The binder studied here covers a patch of helices, strands and loops on a bacterial DUF2971 domain-containing protein, a surface that mixes aromatic and aliphatic side chains with polar and charged ones.

Target sequence: MRLYHFTSQKYGLLALKQRRLKIARINELNDPFEFLGWNLRDKRVRAFMRNWKNERDREFGIVCFSRKWSHPMLWGHYAEKHHGMAIGFDVPDGNDTYHPVKYRRARLPAPSDREIISADVDDLLLTKFTAWRYESEYRCFSRLADSIHEGNLYFEAFTDELKPVEVIVGDRSTITRADLAEALGDALTHVTSYKARPAFGSFNVVRNKNDTLWR

Starting binder, a 122-residue nanobody: EVKLVESGGGLVQPGGSLRLSCAASGFTVGSFSMAWYRQTPGKQRDLVADIKRNGSTDYGDSVKGRFTISRDNTKNTVYLQMNSLKPEDTAVYYCTARGFYPGRILLEVESWGQGTQVTVSS

Backbone model:
């Protein structure tokens, strides 16, 4: 299947040049609703989640993807307001590494009649409010101990299990064909690239088929 | 069930070569950290080589340049190519896997094979 990673202009070029994606730490997630899919009225549940987040932040991180790239809010929220890019990756179907997010209107019930354990959190890691359904999100959970690290940053390398095949440059991007070619280098010559634009007749982002408009 | 089966051990002369295989079942080798360890009687197990999920490899100092770890995701198998073998390489070689249990996100598993004997003797 093909998954898309949305990123800024600068970090997108770096990811391609260094052939890796940055892994987000649990404590770097900025959405205050991340991992809040349980009812949190119970102080015991809140205390468990706080301790769980702090412990897991040391052990694993997340790389986020979308099944599609045409929704304008993806570009607005995750691609530097259309200045960035979407990188398309071919990943194996049925792989236990890439998990689809489930979208729900209501929070999940937390365990109420027993101790909360880490297994109870699995559904929570993959639950978002239905307003985010347009993302069609997939998550990759990576062990930090098994990842490339440089200082306090961790990365997933490009591999046959995470193969870049497509780069879509945002409508408002200043990335040139030469900038992208330099970042791709000789190792990524198979990657298809094109510039995006707003569609003329719908609220979708589409390929700009006029290649002369992208230098 | 996460399971590992080693094969390819045996008797070889100094300077010879062997290729060890580690067939995995119950998980995909590309999703795990895979490694080879070796143990001589009365000693602790030593890391020989590892291959991370991202494909990066590390080697024990005594085997660098002589041994190569690789994997074949289509055969779900990890290999250890051992060249220029020395009597000091005589040991039981174990395949290991570490990662998240299949169907779970954060449940870690570490699995070991039963081992295969390598003997380097003239």
């Amino acid at each position: 299947m093909r998954l898309y990673h949305f990123t800024s202009q600068k970090y997108g070029l770096l990811a391609l040049k260094q052939r890796r994606l940055k892994i987000a730490r649990i404590n770097e997630l900025n959405d205050p609703f991340e991992f809040l899919g349980w009812n949190l009225r119970d102080k015991r549940v809140r205390a468990f989640m706080r301790n769980w987040k702090n412990e897991r932040d040391r052990e694993f991180g997340i790389v986020c993807f979308s099944r599609k790239w045409s929704h304008p809010m993806l570009w607005g929220h995750y691609a530097e307001k259309h200045h960035g890019m979407a990188i398309g990756f071919d990943v194996p179907d049925g792989n236990d590494t890439y998990h689809p997010v489930k979208y729900r209107r209501a929070r999940l019930p937390a365990p109420s009649d027993r101790e909360i354990i880490s297994a109870d959190v699995d559904d929570l890691l993959l639950t978002k409010f239905t307003a985010w359904r347009y993302e069609s999100e997939y998550r990759c959970f990576s062990r930090l101990a098994d990842s490339i690290h440089e200082g306090n940053l961790y990365f997933e390398a490009f591999t046959d299990e995470l193969k870049p095949v497509e780069v879509i440059v945002g409508d408002r991007s200043t990335i040139t064909r030469a900038d992208l070619a330099e970042a791709l280098g000789d190792a990524l010559t198979h990657v298809t690239s094109y510039k995006a634009r707003p569609a003329f007749g719908s609220f979708n982002v589409v390929r700009n088929k006029n290649d002369t408009l992208w230098r | 069930e996460v399971k590992l089966v080693e094969s390819g051990g045996g008797l070889v002369q100094p300077g010879g070569s062997l290729r060890l295989s580690c067939a995995a079942s119950g998980f995909t080798v590309g999703s795990f950290s895979m490694a080879w360890y070796r143990q001589t009687p009365g000693k602790q197990r030593d890391l020989v080589a590892d291959i991370k999920r991202n494909g990066s490899t590390d080697y024990g100092d005594s085997v660098k340049g002589r041994f190569t770890i690789s994997r074949d995701n289509t055969k779900n198998t990890v290999y250890l190519q051992m060249n220029s073998l020395k009597p000091e390489d005589t040991a039981v070689y174990y395949c290991t896997a570490r990662g998240f249990y299949p169907g779970r996100i954060l449940l870690e598993v570490e699995s070991w094979g039963q081992g295969t004997q390598v003997t380097v003797s003239s």

All structures and binding outcomes are computed, and none is measured in the lab. Each candidate adds a mutation to the reference, the best design so far. Numbering is sequential along each chain, and CDR1, CDR2 and CDR3 are the nanobody's binding loops.

Problem: Is R53S, in CDR2, a predicted improvement or a regression against the starting reference?

Solution: A regression. A long, positive side chain becomes a short, neutral one, but neither design is placed reliably on the target, so no particular contact can be blamed.

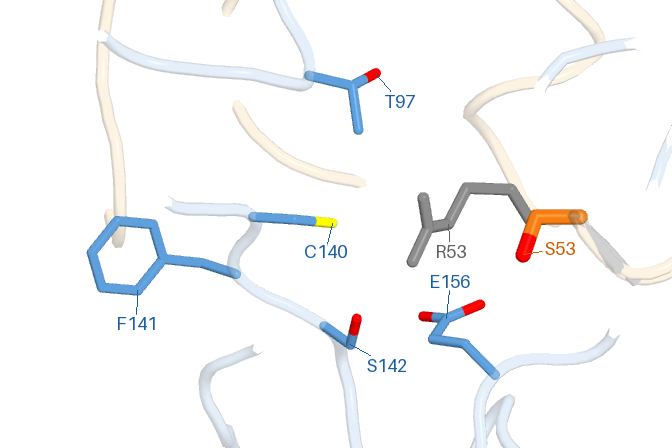
R53S with target T97, S142 and E156, showing the old side chain in gray, the new in orange and target residues in blue. Throughout, dashed lines are the polar contacts of just the one model drawn; the description keeps to bonds found in a majority of the models.

Problem: Is binding better after S33D, in CDR1, or not?

Solution: It is predicted to be worse. Added negative charge may suit this acid-rich surface poorly, though the binder's position is too uncertain to tell.

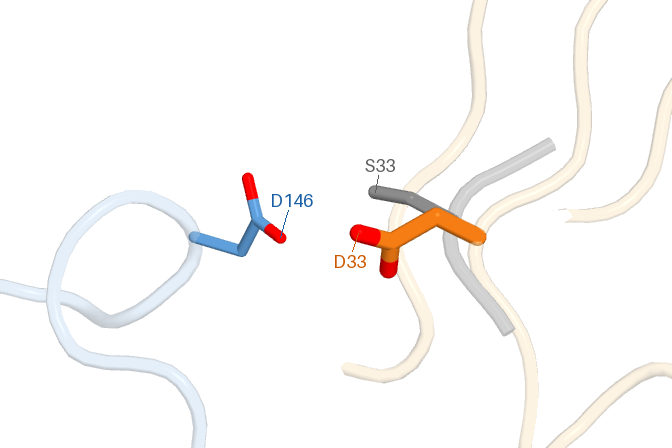
S33D with target D146.

Problem: What does R53L do to binding?

Solution: It impairs modelled binding. The placement is unresolved, but hydrophobic bulk appears to be no substitute for arginine.

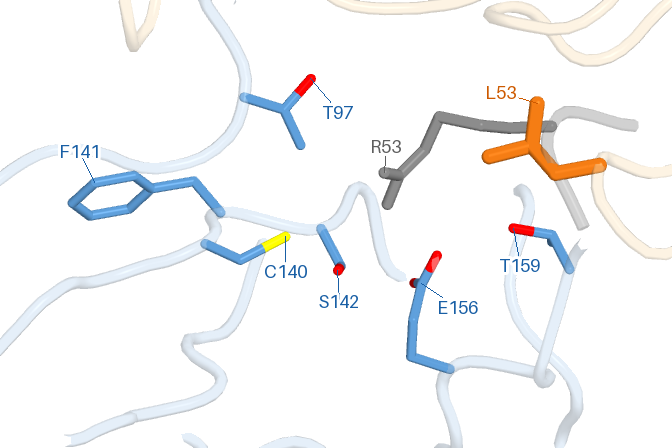
R53L with target F141, S142 and E156.

Problem: How does N54A, in CDR2, change predicted affinity?

Solution: It probably leaves it unchanged, so the reference stays. There are no dependable contacts to compare, but the asparagine amide seems dispensable.

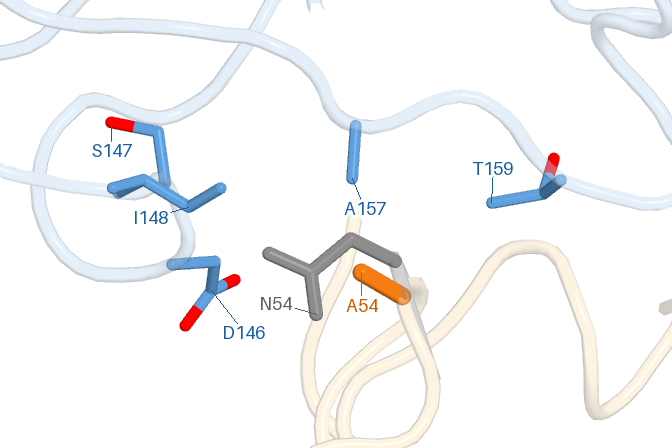
N54A with target D146, I148 and T159.

Problem: What is the expected outcome of R53D?

Solution: Binding is likely impaired relative to the reference. The geometry is unsettled, but serine, leucine and aspartate all rank below arginine, suggesting that its charge or reach matters.

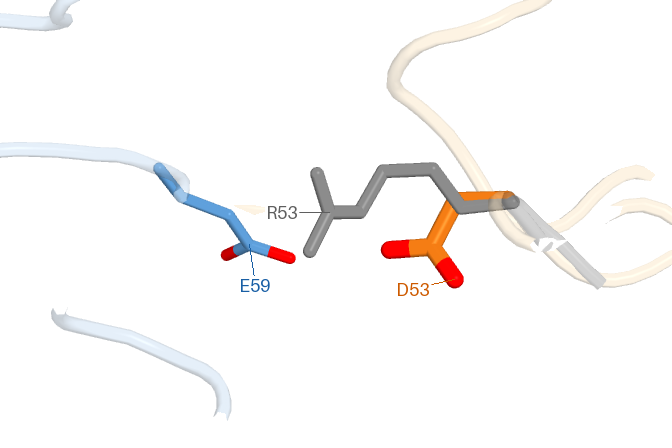
R53D with target E59, the old binder laid onto the new pose.

Problem: Should S33A be prioritized when choosing binders to make?

Solution: There is no particular reason, as predicted binding is about the same. No trustworthy structure explains this, though the serine hydroxyl seems to add little.

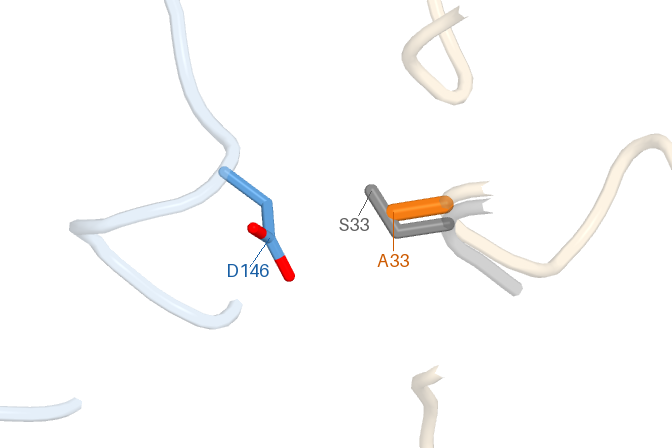
S33A with target D146.

Problem: Is S31H, in CDR1, an improvement or a regression?

Solution: Neither; it is computed to perform on par. A ring replaces a small polar side chain, and how the binder sits remains unclear.

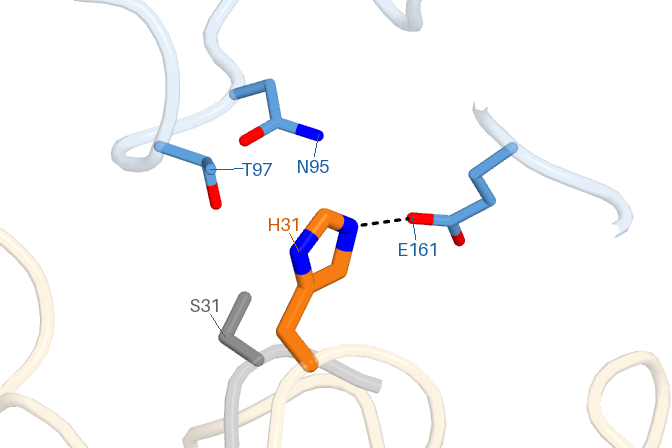
S31H with target N95, T97 and E161.

Problem: Is binding better after N54D, or not?

Solution: No, the prediction is worse. Aspartate resembles asparagine in shape and alanine is tolerated, so the negative charge is the likely cause, although no reliable contacts confirm it.

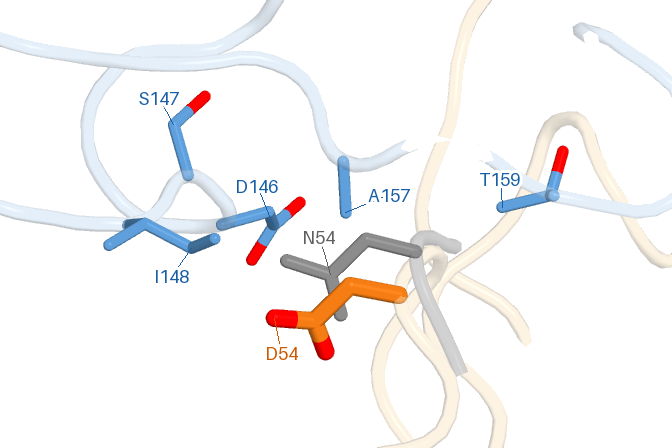
N54D with target D146, S147 and I148.

Problem: What does R98G, in CDR3, do to binding?

Solution: It is predicted to impair it, leaving the starting design as the reference. Glycine removes a charged side chain and may loosen the loop, effects that the uncertain structures cannot separate.

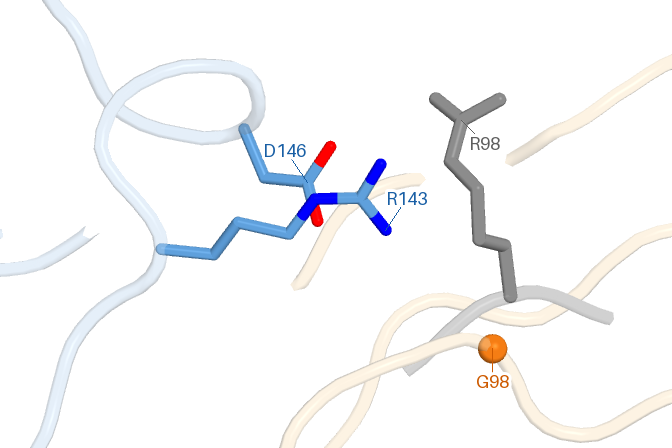
R98G with target R143 and D146.

Problem: How does N54S change predicted affinity?

Solution: It probably raises it, and this candidate becomes the reference. The binder now takes a well-defined position, with its S54 resting against target I148. Since alanine gives no gain and aspartate does harm, the site may prefer a side chain that is small and polar but uncharged.

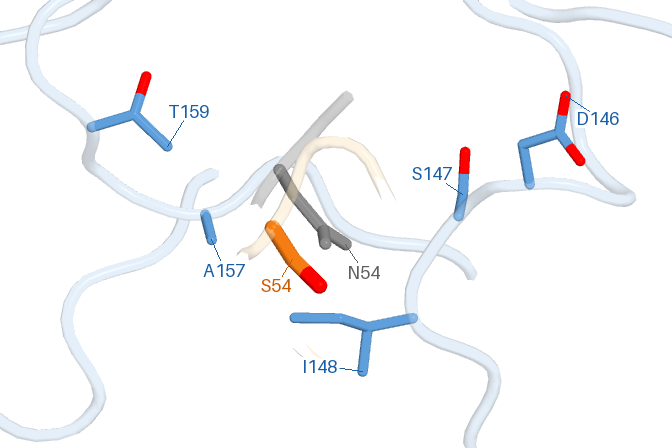
N54S with target D146, I148 and A157.

Problem: What is the expected outcome of T28R, in CDR1?

Solution: Binding is likely improved, and T28R joins N54S in the reference. Threonine only grazes target E161. Arginine lies against that residue, forms a salt bridge with it and hydrogen-bonds to target T97. Its length and positive tip plausibly suit these acidic target loops.

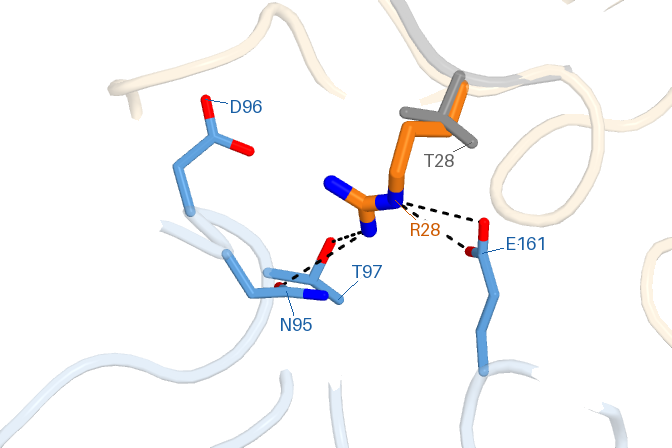
T28R with target D96, T97 and E161.

Problem: Should R53Q be prioritized?

Solution: No; predicted binding falls sharply. Binder R53 forms a salt bridge with target E156, whereas glutamine merely brushes target E156 and T159. Elsewhere, binder I105 loses contact with target H99. Glutamine is fairly long and polar but neutral, so the missing positive charge is a likely explanation, and one that also fits serine, leucine and aspartate.

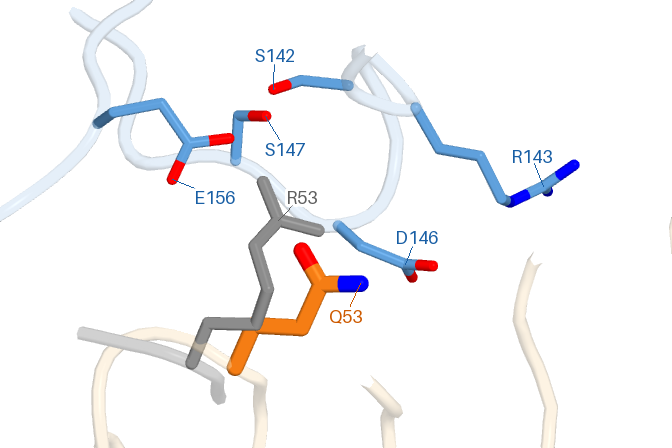
R53Q with target S142, D146 and E156.

Problem: Is R28V an improvement or a regression against the reference?

Solution: A predicted regression, so arginine stays. Valine gives up the salt bridge to target E161 and the hydrogen bond to target T97, keeping only a faint contact with E161. Like the similarly shaped threonine, it seems to lack the necessary reach and charge.

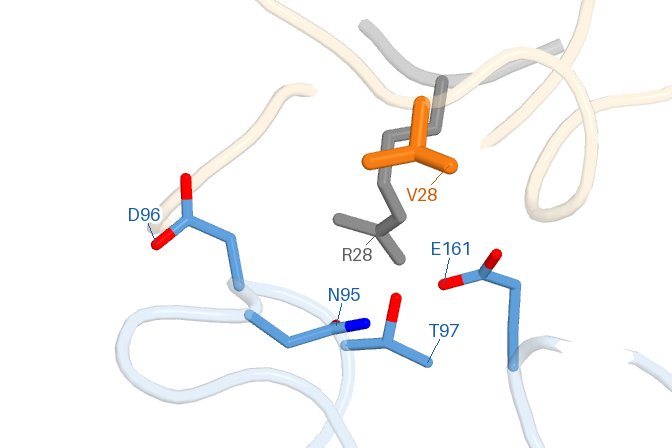
R28V with target D96, T97 and E161.

Problem: Is binding better after I105P, in CDR3, or not?

Solution: Better, yes, by prediction, and the mutation is carried forward. Proline keeps isoleucine's contacts with target H99, L125, L126 and F141 but drops the one with D122, while binder R53 gains a hydrogen bond to target S142. Proline restricts the backbone, so it may steady the loop while still fitting this largely hydrophobic patch.

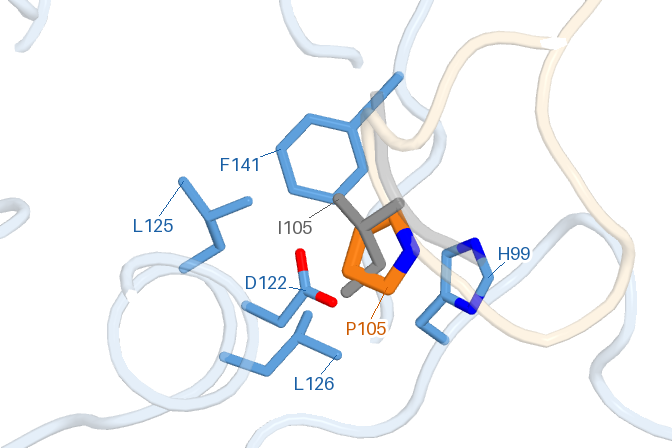
I105P with target H99, D122, L125, L126 and F141.

Problem: What does F100L, in CDR3, do to binding?

Solution: It enhances modelled binding and enters the reference. Phenylalanine sits against target F141, S142 and R143; leucine trades S142 for target F60. Binder L106 also gains contact with target R56. In exchange, binder K52 parts from target D146, binder P105 parts from target H99, and binder R53 loses its hydrogen bond to target S142. The smaller, branched side chain may fit the two target phenylalanines well enough to outweigh those losses.

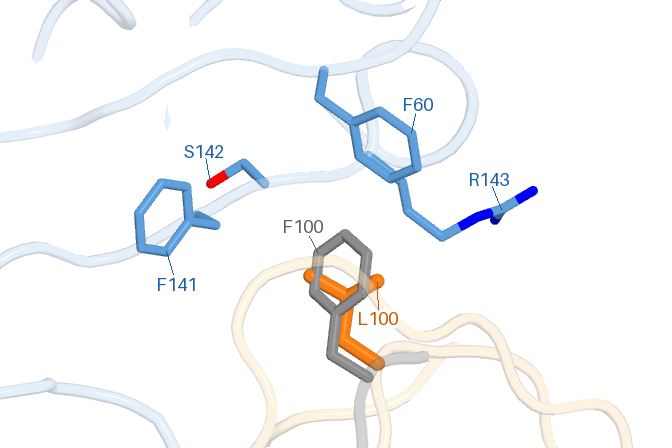
F100L with target F60, F141, S142 and R143.

Problem: How does Y101N, in CDR3, change predicted affinity?

Solution: It probably lowers it, so tyrosine is kept. Tyrosine only skims target D96, and asparagine makes no lasting contact. However, the hydrogen bond from binder R28 to target T97 disappears, as does the one between the backbones of binder G103 and target D96. The aromatic ring may therefore act indirectly, holding the binder's loops in place.

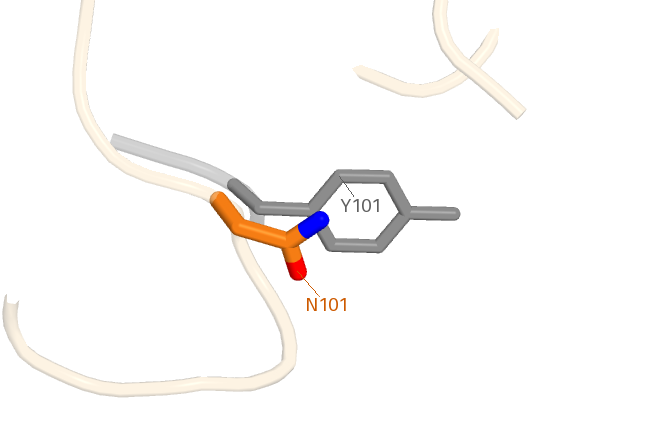
Y101N, with no target residue near enough to draw.

Problem: What is the expected outcome of S33A on the current reference?

Solution: Binding is likely comparable, and the mutation is not adopted. Serine and alanine each make only marginal contact with target D146, which fits a hydroxyl that contributes little.

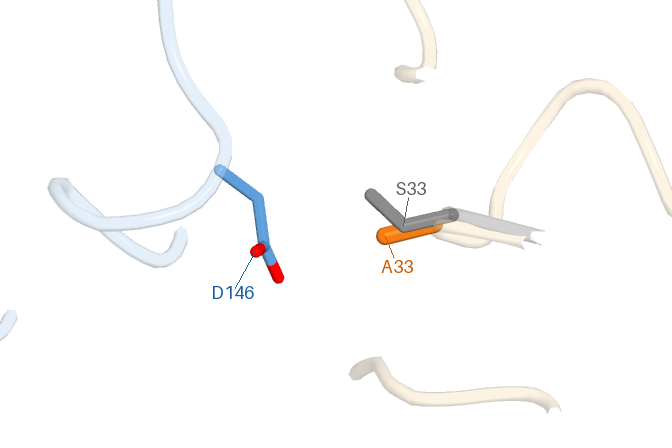
S33A with target D146.

The best design overall is T28R+N54S+F100L+I105P. Its predicted binding is far better than that of the start, and its interface is modelled with confidence.

Final sequence: EVKLVESGGGLVQPGGSLRLSCAASGFRVGSFSMAWYRQTPGKQRDLVADIKRSGSTDYGDSVKGRFTISRDNTKNTVYLQMNSLKPEDTAVYYCTARGLYPGRPLLEVESWGQGTQVTVSS

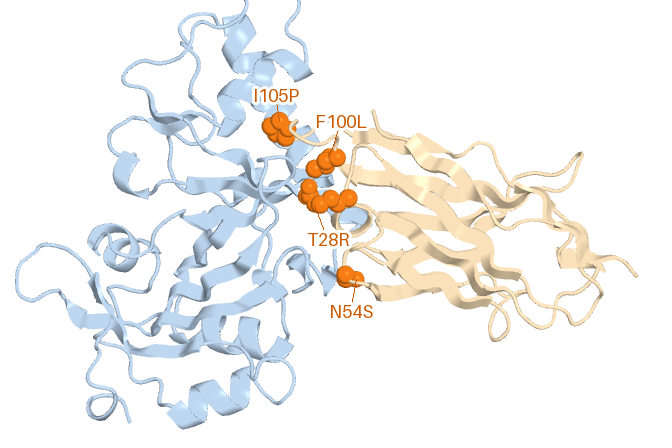
The final complex, with the target in pale blue, the binder in pale orange and side chains that differ from the start as orange spheres.

The predictions favor a binder that lays nonpolar CDR3 side chains across the target's hydrophobic patch. Binder L100 meets target F60, F141 and R143; binder P105 meets target D122, L125, L126 and F141; and binder L106 meets target W52, R56, F60, L125 and F141. Larger is not necessarily better, since leucine outranks phenylalanine at 100 and proline outranks isoleucine at 105.

Around that patch, they favor arginines that reach the target's acids. Binder R28 pairs with target D96 and E161 and hydrogen-bonds to T97, while binder R53 pairs with target E156. Salt bridges also join binder R104 to target D122 and binder E108 to target R143, though no candidate tests them.

On the binder, the predictions also favor a small, polar serine at 54, against target I148, and tyrosine at 101, which may help binder P102 and G103 stay on target D96. Binder R98 is preferred to glycine in the starting design, although in the final complex it lies against the like-charged target R143. The binder mutations to avoid are those that remove arginine from 28, 53 or 98, put aspartate at 33 or 54, or exchange Y101 for asparagine.